Tuning a nanobody against a RelE/StbE family toxin

The surface covered by this nanobody was a mostly helical face of a type II toxin-antitoxin system mRNA interferase toxin, a RelE/StbE family protein from the Patescibacteria group. Two helical stretches, the loop between them and a little of a strand presented a mixture of aromatic rings, lysines, amides and acidic side chains.

The target sequence: MKIHFTKDFKKTYKKRVQSNNNLAKRFELRYDLFENDPTNPVLKDHALFGKLQGHRAFSTTGDIRVVYYIFKDTCYFIDIGTHNQVYGK

The starting nanobody, 120 residues long: QVQLQESGGGLVQPGGSLRLSCAASGFTFYRHFMYWVRQAPEKGLEWVSTIFKGGAMIYYKDSVKGRFTVSRDNAKNTLYLQMNSLKPEDAAQYYCATNIGNSNDILDYRGQGTQVTVSS

Structure prediction before any mutation:
């Protein structure tokens, strides 16, 4: 399954993660797990509802999630941030 | 043993170009994000660029964006930094780095570096 980083994901990653080396390291580890097996229980992957109907999220730390959707065998990463940053919008 | 070896530094005039290389061994290079960082004599370590595994996403420090290009060759276990339009403020010891260790330390593996000097 291919992974595509959307323009919005690239923006929020740069703003919220790239400048924090600890967060970047934790994203790197969980992204590797996700690529190997998205169903790995450590990821706590789950469907989203409401405004984000049709999207899913997985955890990189206890606080940071990646929001994505799947279309034709491609995962589109659209947002990364804390629970409030990604769900409170 | 994890080893990173930078090369390709040198003395250039302002506006000149250099291409840095980083040879990696002792770990699974293609599975890791790679980083370029630099250190000028009176400054701490400064982040320059990040390249995701597979080259899928690349980030630059704002002051080098458009002038520097990072790339990787996973078959050769080599990271590159093409530096164009070099400025005196780019003069520094340049290191490639990665996050392999289990500790809370970040960018805990880097080479000995290669010196870039920009004469004015």
């Amino acid at each position: 399954m291919k992974i595509h980083f959307t323009k919005d994901f690239k923006k929020t990653y740069k703003k919220r993660v790239q400048s924090n080396n600890n967060l970047a390291k934790r994203f790197e580890l969980r992204y590797d797990l996700f690529e190997n097996d998205p169903t790995n229980p450590v990821l706590k992957d789950h469907a989203l509802f409401g405004k984000l109907q049709g999207h899913r999220a997985f955890s990189t730390t206890g606080d940071i999630r990646v929001v994505y959707y799947i279309f034709k065998d491609t995962c589109y990463f659209i947002d990364i941030g804390t629970h409030n940053q990604v769900y409170g919008k | 043993q994890v080893q990173l070896q930078e090369s390709g530094g040198g003395l250039v005039q302002p506006g000149g170009s250099l291409r840095l290389s980083c040879a990696a061994s002792g770990f699974t290079f293609y599975r890791h994000f790679m980083y370029w960082v630099r250190q000028a004599p009176e400054k701490g370590l400064e982040w320059v660029s990040t390249i995701f595994k597979g080259g899928a996403m690349i980030y630059y420090k704002d002051s080098v964006k458009g002038r520097f290009t990072v790339s990787r060759d996973n078959a050769k276990n080599t990271l590159y930094l093409q530096m164009n339009s070099l400025k005196p403020e780019d003069a520094a010891q340049y290191y490639c780095a990665t996050n392999i260790g289990n500790s809370n330390d970040i960018l805990d593996y880097r080479g000995q570096g290669t010196q870039v000097t920009v004469s004015s």

A script chose the substitutions, and each trial was built on the best design so far, called the working design. All structures and binding effects were computed, and none was tested by experiment. Residues are numbered sequentially along each chain, not by an antibody scheme.

Trial 1 combined Phe33Arg in CDR1, the first of the nanobody's three binding loops, with Leu107Ile in CDR3. Placed in the starting design, the pair shifted predicted binding unfavorably. Phe33 had rested against target Phe27, Glu28 and Tyr31, with a backbone hydrogen bond to Glu28, while Leu107 had only grazed target Asn21. The variant could not be placed reliably on the target. A charged arginine may have suited the aromatic patch poorly, but the trial did not separate the two substitutions.

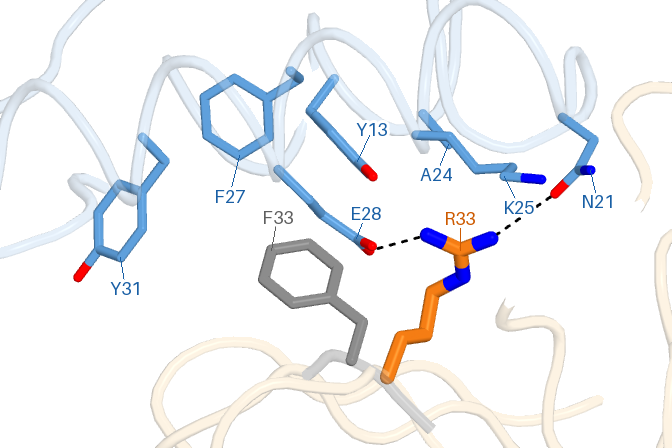
Phe33Arg near target Phe27, Glu28 and Tyr31, with the old side chain in gray, the new one in orange and target residues in blue. These views use one predicted model apiece and draw its polar contacts as dashes; only those that persist from model to model count as bonds in the text.

Trial 2 tried Tyr30Ser in CDR1, for which the model expected binding to hold. Neither the large tyrosine nor the small serine kept up a contact with the target, which probably explains why the ring was dispensable. The working design stayed as it was.

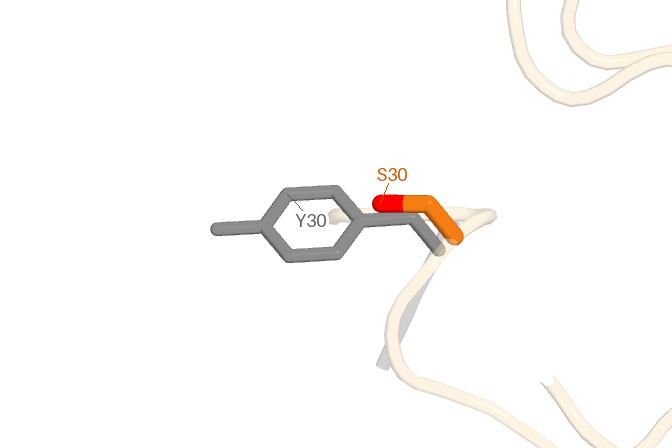
Tyr30Ser, with no target residue close enough to be drawn.

In trial 3, with Tyr35Asp in CDR1, the binder was predicted to underperform the working design. The tyrosine had lightly brushed target Ala24 and Glu28, and the variant gave no dependable pose. Aspartate removed the ring and may have brought a negative charge too near the acidic Glu28.

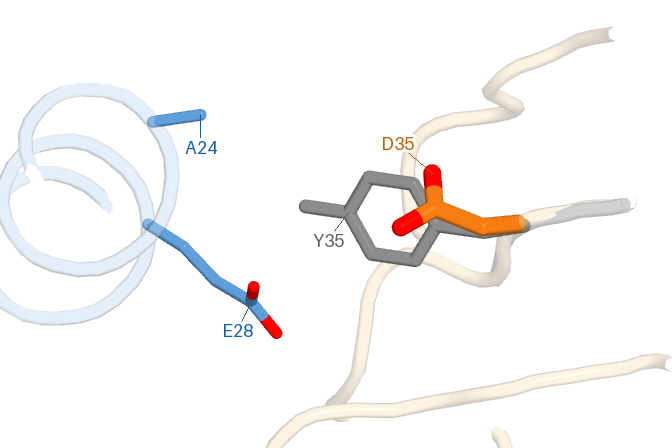
Tyr35Asp laid onto the earlier design's pose, beside target Ala24 and Glu28.

Trial 4 made Asn99Gln in CDR3, and this sequence bound the target more loosely in the model. Asn99 had lain against target Lys25, whereas the variant's placement was uncertain. Glutamine carries the same amide on a chain one carbon longer, so the result suggests that reach mattered here.

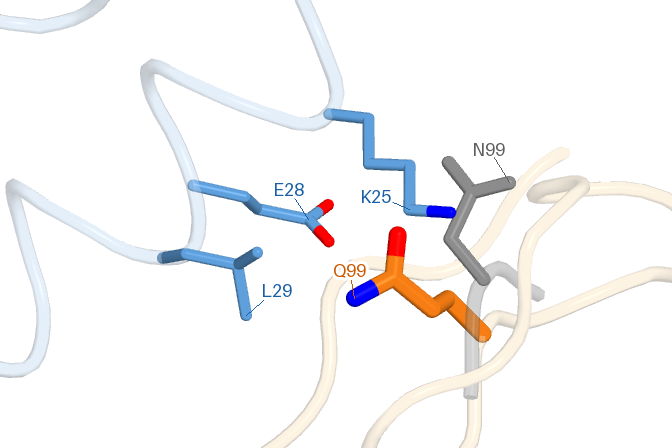
Asn99Gln with target Lys25, Glu28 and Leu29.

Trial 5 tested Tyr35Glu, and the computed interaction lost strength against the working design. No trustworthy pose showed what replaced the tyrosine's glancing contacts with target Ala24 and Glu28. Acids of both lengths had now fared worse, which pointed to the negative charge, the missing tyrosine or both.

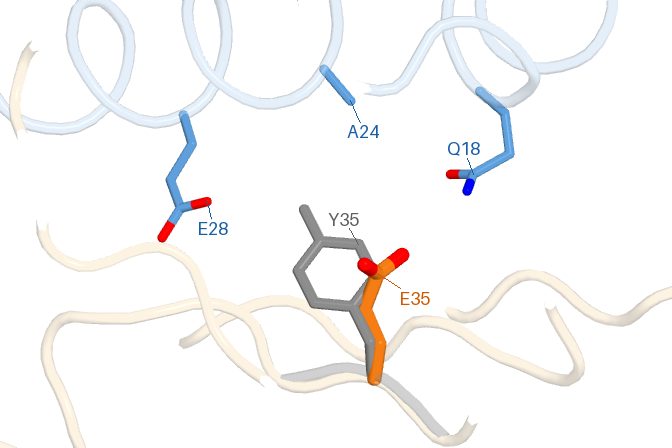
Tyr35Glu laid onto the earlier design's pose, near target Gln18, Ala24 and Glu28.

Trial 6 introduced Gly54Asp in CDR2. Modeled in complex with the target, the variant was seemingly a stronger binder. Neither residue touched the target consistently, so the contacts did not explain the gain. Replacing a flexible glycine can restrict a loop's shape, though that remained only a possibility here. This variant became the working design.

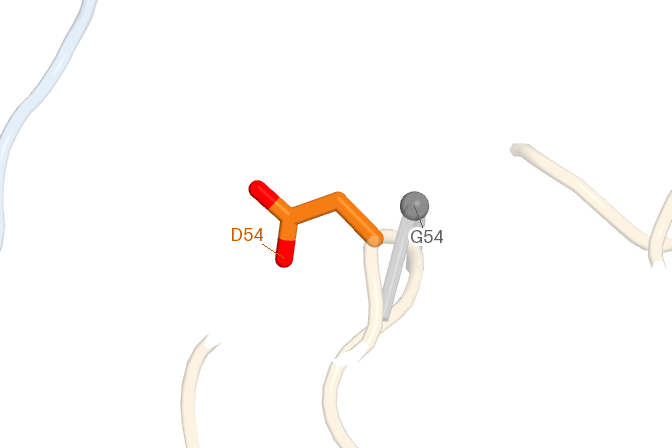
Gly54Asp, with no target residue near enough to appear.

In trial 7, His32Arg in CDR1 left predicted binding about where it was. Histidine had skimmed target Glu28, and arginine skimmed both Glu28 and Leu29. Arginine can pair with glutamate, but no salt bridge appeared, and a nearby opposite charge was apparently not enough. His32 was retained.

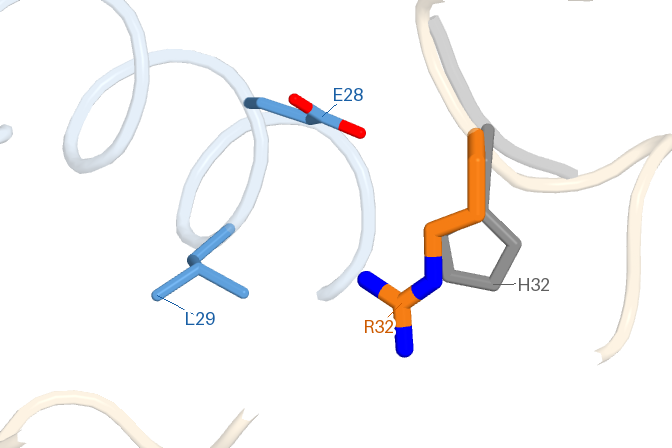
His32Arg beside target Glu28 and Leu29.

Trial 8 paired Ser103Thr with Ile106Leu, both in CDR3, and the model expected binding to stay level. Threonine kept serine's backbone hydrogen bond to target Lys25 and added a hydrogen bond to the same residue. Leucine sat against target Asn21, as isoleucine had. Both substitutions preserved the general chemistry of their positions, and the added bond brought no evident net benefit. Neither was carried forward.

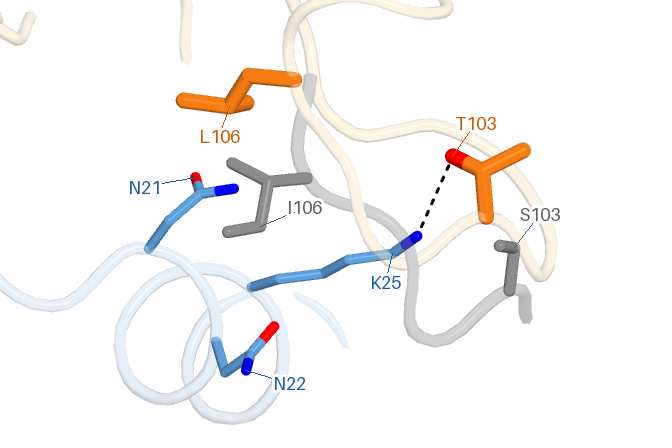
Ser103Thr and Ile106Leu with target Asn21, Asn22 and Lys25.

With Phe33Asn in place for trial 9, the modeled binder fell short of the working design. Phenylalanine had nestled against target Phe27, Glu28 and Tyr31, and the asparagine variant had no well-defined position on the target. This time the substitution stood alone. A small polar amide probably could not replace the broad nonpolar surface that the ring offered its aromatic neighbors.

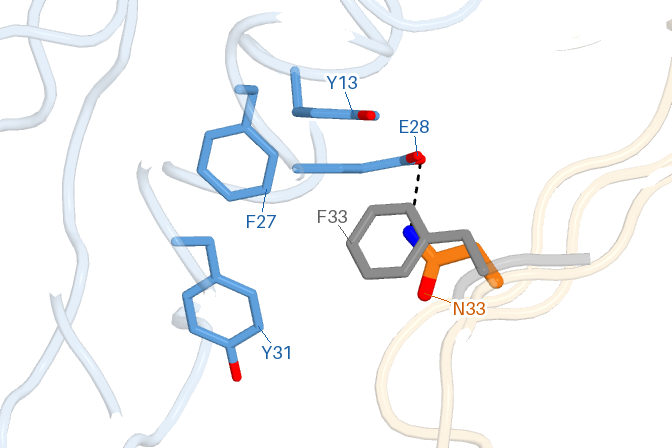
Phe33Asn among target Tyr13, Phe27, Glu28 and Tyr31.

Trial 10 put Asp105Tyr into CDR3, and the sequence was predicted to bind about as tightly as before. In the working design, aspartate made only marginal contact with target Lys25, while tyrosine formed a backbone hydrogen bond to it. Such a bond need not depend on the side chain, and aspartate had made one in the starting design. The substitution was not kept.

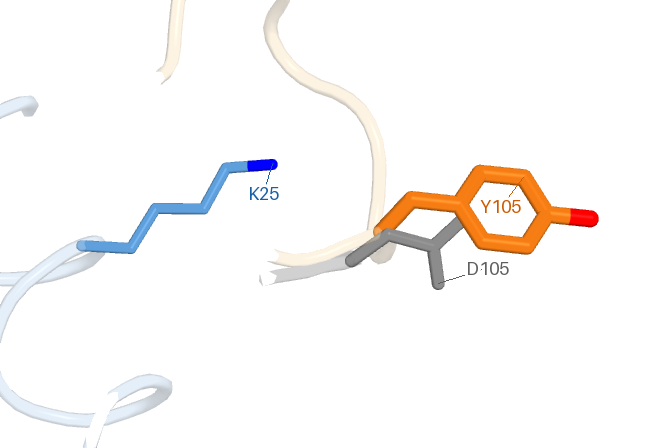
Asp105Tyr next to target Lys25.

Trial 11 made Lys53Tyr in CDR2, and the predicted interaction weakened relative to the working design. Lysine had leaned on target Tyr31 and formed a salt bridge with target Glu35, a job suited to its hydrocarbon stem and charged tip. The variant's pose was unreliable, but a neutral tyrosine could not have supplied that salt bridge, a plausible reason for the loss.

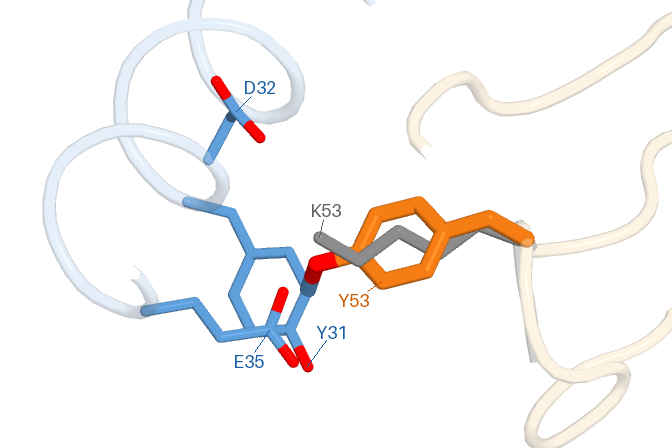
Lys53Tyr with target Tyr31, Asp32 and Glu35.

Trial 12 tried Ile106Pro in CDR3, and the modeled variant appeared to be a far stronger binder. Isoleucine had contacted target Asn21, whereas proline fitted against Asn21, Asn22 and Lys25. The gain came despite the loss of a salt bridge between binder Asp108 and target Lys25. Proline's ring restricts the backbone and may have held the loop snugly against the target helix, which would also fit the lack of change when leucine was tried alongside Ser103Thr. Ile106Pro joined Gly54Asp in the working design.

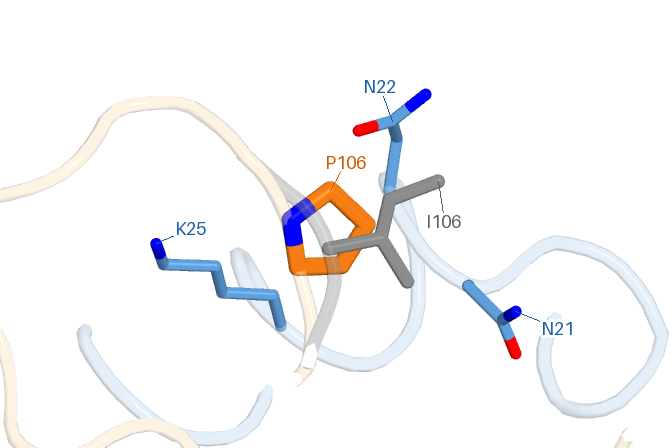
Ile106Pro beside target Asn21, Asn22 and Lys25.

Trial 13 combined Tyr35His and Lys53Phe, which together moved predicted binding in an unfavorable direction. By now Tyr35 formed a hydrogen bond with target Glu28, and histidine preserved it. Phenylalanine kept the lysine's contact with target Tyr31 and reached target Phe5, but gave up the salt bridge to Glu35.

Elsewhere, binder Arg31 gained a hydrogen bond to target Asn36, and binder Asn99 settled against target Glu28. Binder Phe33 lost its backbone hydrogen bond to that glutamate, while binder Thr50 and Phe52 lost their packing against target Gln18 and Phe27, respectively. The missing positive charge echoed Lys53Tyr, although neither substitution could be blamed alone, and both were dropped.

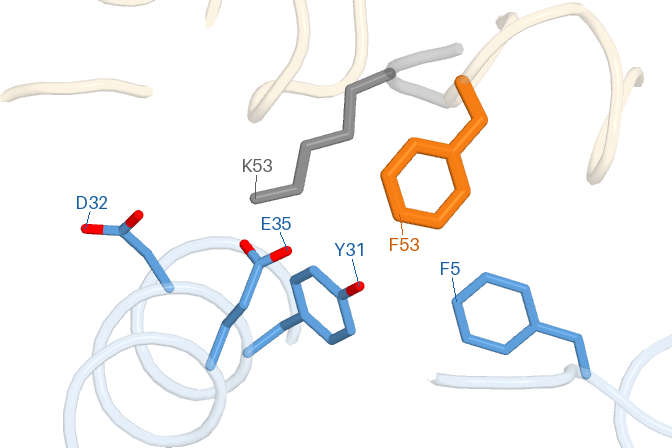
Lys53Phe with target Phe5, Tyr31, Asp32 and Glu35.

Trial 14 paired Tyr30Ser in CDR1 with Met57Leu in CDR2, and the model expected binding to rise. Position 30 again had no lasting contact before or after. Methionine had touched target Phe5, Phe9, Lys10 and Tyr13, and leucine kept all but Tyr13, so added contacts were not the explanation. The less flexible leucine may have suited this largely aromatic patch. Tyr30Ser had been neutral alone, which hinted at Met57Leu as the cause, but that was in an earlier design and leucine was never tried separately. Both entered the working design.

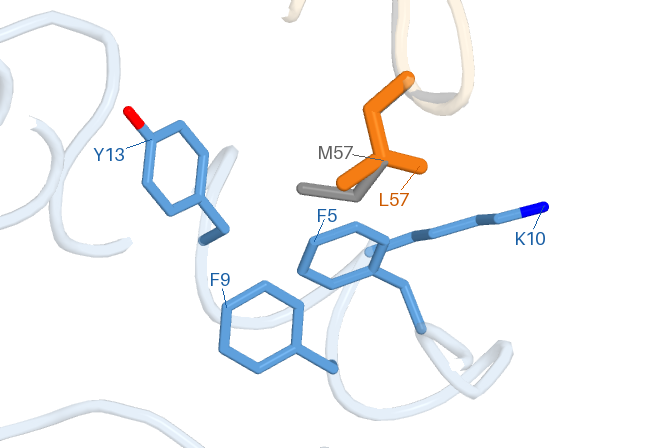
Met57Leu among target Phe5, Phe9, Lys10 and Tyr13.

Trial 15 returned to Phe33Asn, and with it the binder was predicted to underperform the updated working design by a wide margin. The phenylalanine had still lain against target Phe27, Glu28 and Tyr31, with its backbone hydrogen bond to Glu28, and again no convincing complex emerged without it. The gains elsewhere had apparently not made the ring dispensable.

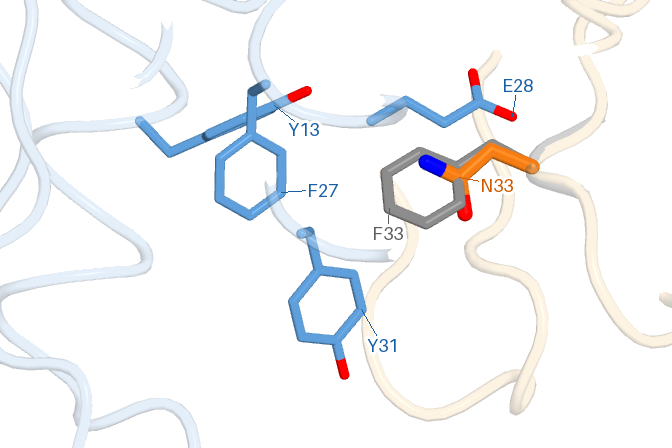
Phe33Asn laid onto the earlier design's pose, with target Tyr13, Phe27, Glu28 and Tyr31.

In trial 16, the sequence containing His32Tyr bound with essentially unchanged tightness in the model. Tyrosine, like histidine, only brushed target Glu28. Together with the arginine result, this suggested that position 32 contributed little to the interface despite adjoining Phe33. The histidine stayed.

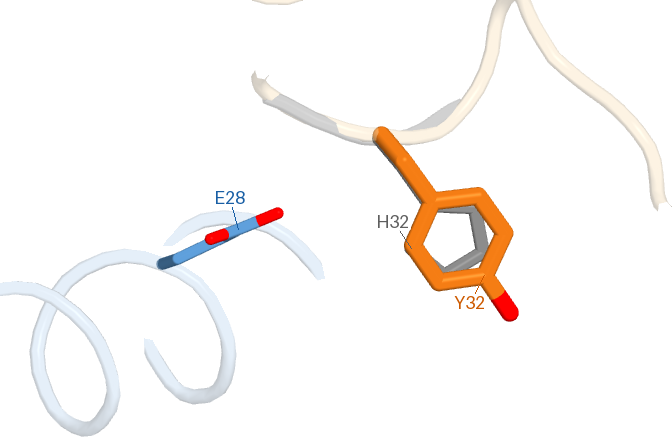
His32Tyr next to target Glu28.

Trial 17 combined Phe33Ile with Ser103Thr, and the computed interaction lost a great deal of strength against the working design. Phe33 had covered target Phe27, Glu28 and Tyr31, and Ser103 had made a backbone hydrogen bond to target Lys25. The variant's pose was too uncertain to assign new contacts. Ser103Thr had been tolerated in an earlier pair, making Phe33Ile the likelier cause, though it was not isolated. If so, a hydrophobic side chain was not enough without the ring's size and flat shape.

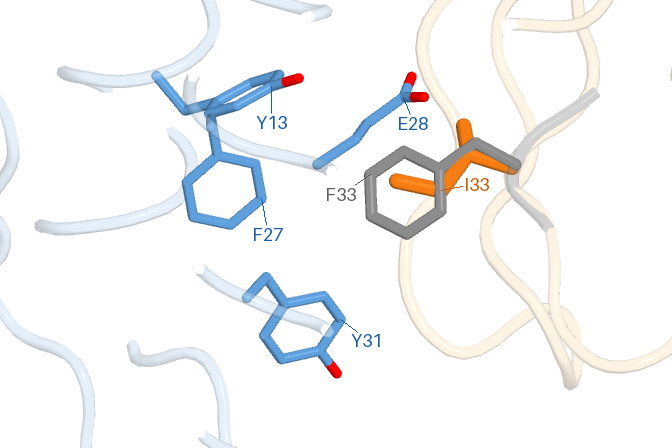
Phe33Ile among target Tyr13, Phe27, Glu28 and Tyr31.

The best design overall came from trial 14 and carried Tyr30Ser, Gly54Asp, Met57Leu and Ile106Pro. It was predicted to bind far better than the start, with moderate confidence in its modeled interface.

The final sequence: QVQLQESGGGLVQPGGSLRLSCAASGFTFSRHFMYWVRQAPEKGLEWVSTIFKDGALIYYKDSVKGRFTVSRDNAKNTLYLQMNSLKPEDAAQYYCATNIGNSNDPLDYRGQGTQVTVSS

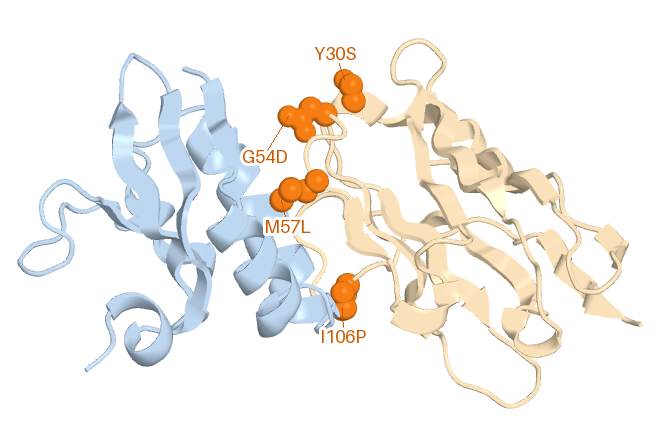
The whole final complex, with the target in pale blue, the binder in pale orange and the side chains that differ from the start as orange spheres.

Taken together, the predictions favored a binder that covered the target's aromatic residues with rings and other nonpolar groups. The clearest case was binder Phe33 against target Phe27, Glu28 and Tyr31. Binder Leu57, adopted together with Ser30, met target Phe5, Phe9 and Lys10. Binder Trp47, Phe52, Ala56 and Tyr59 extended the packing but were never varied.

Around those contacts, the favored design answered the target's acids with positive charges and hydrogen bond donors. Binder Lys53 paired with target Asp32 and Glu35, the unvaried binder Arg31 also paired with Asp32, and binder Tyr35 and Asn99 bonded to target Glu28. The predictions strongly favored proline at binder position 106, against target Asn21, Asn22 and Lys25, and preferred aspartate to glycine at 54 for reasons the contacts did not reveal.

Binder positions 30, 32, 103 and 105 appeared more forgiving. The changes to avoid, according to the predictions, were an acid at 35, the longer amide at 99, an aromatic ring in place of the lysine at 53 and, above all, the loss of the phenylalanine at 33.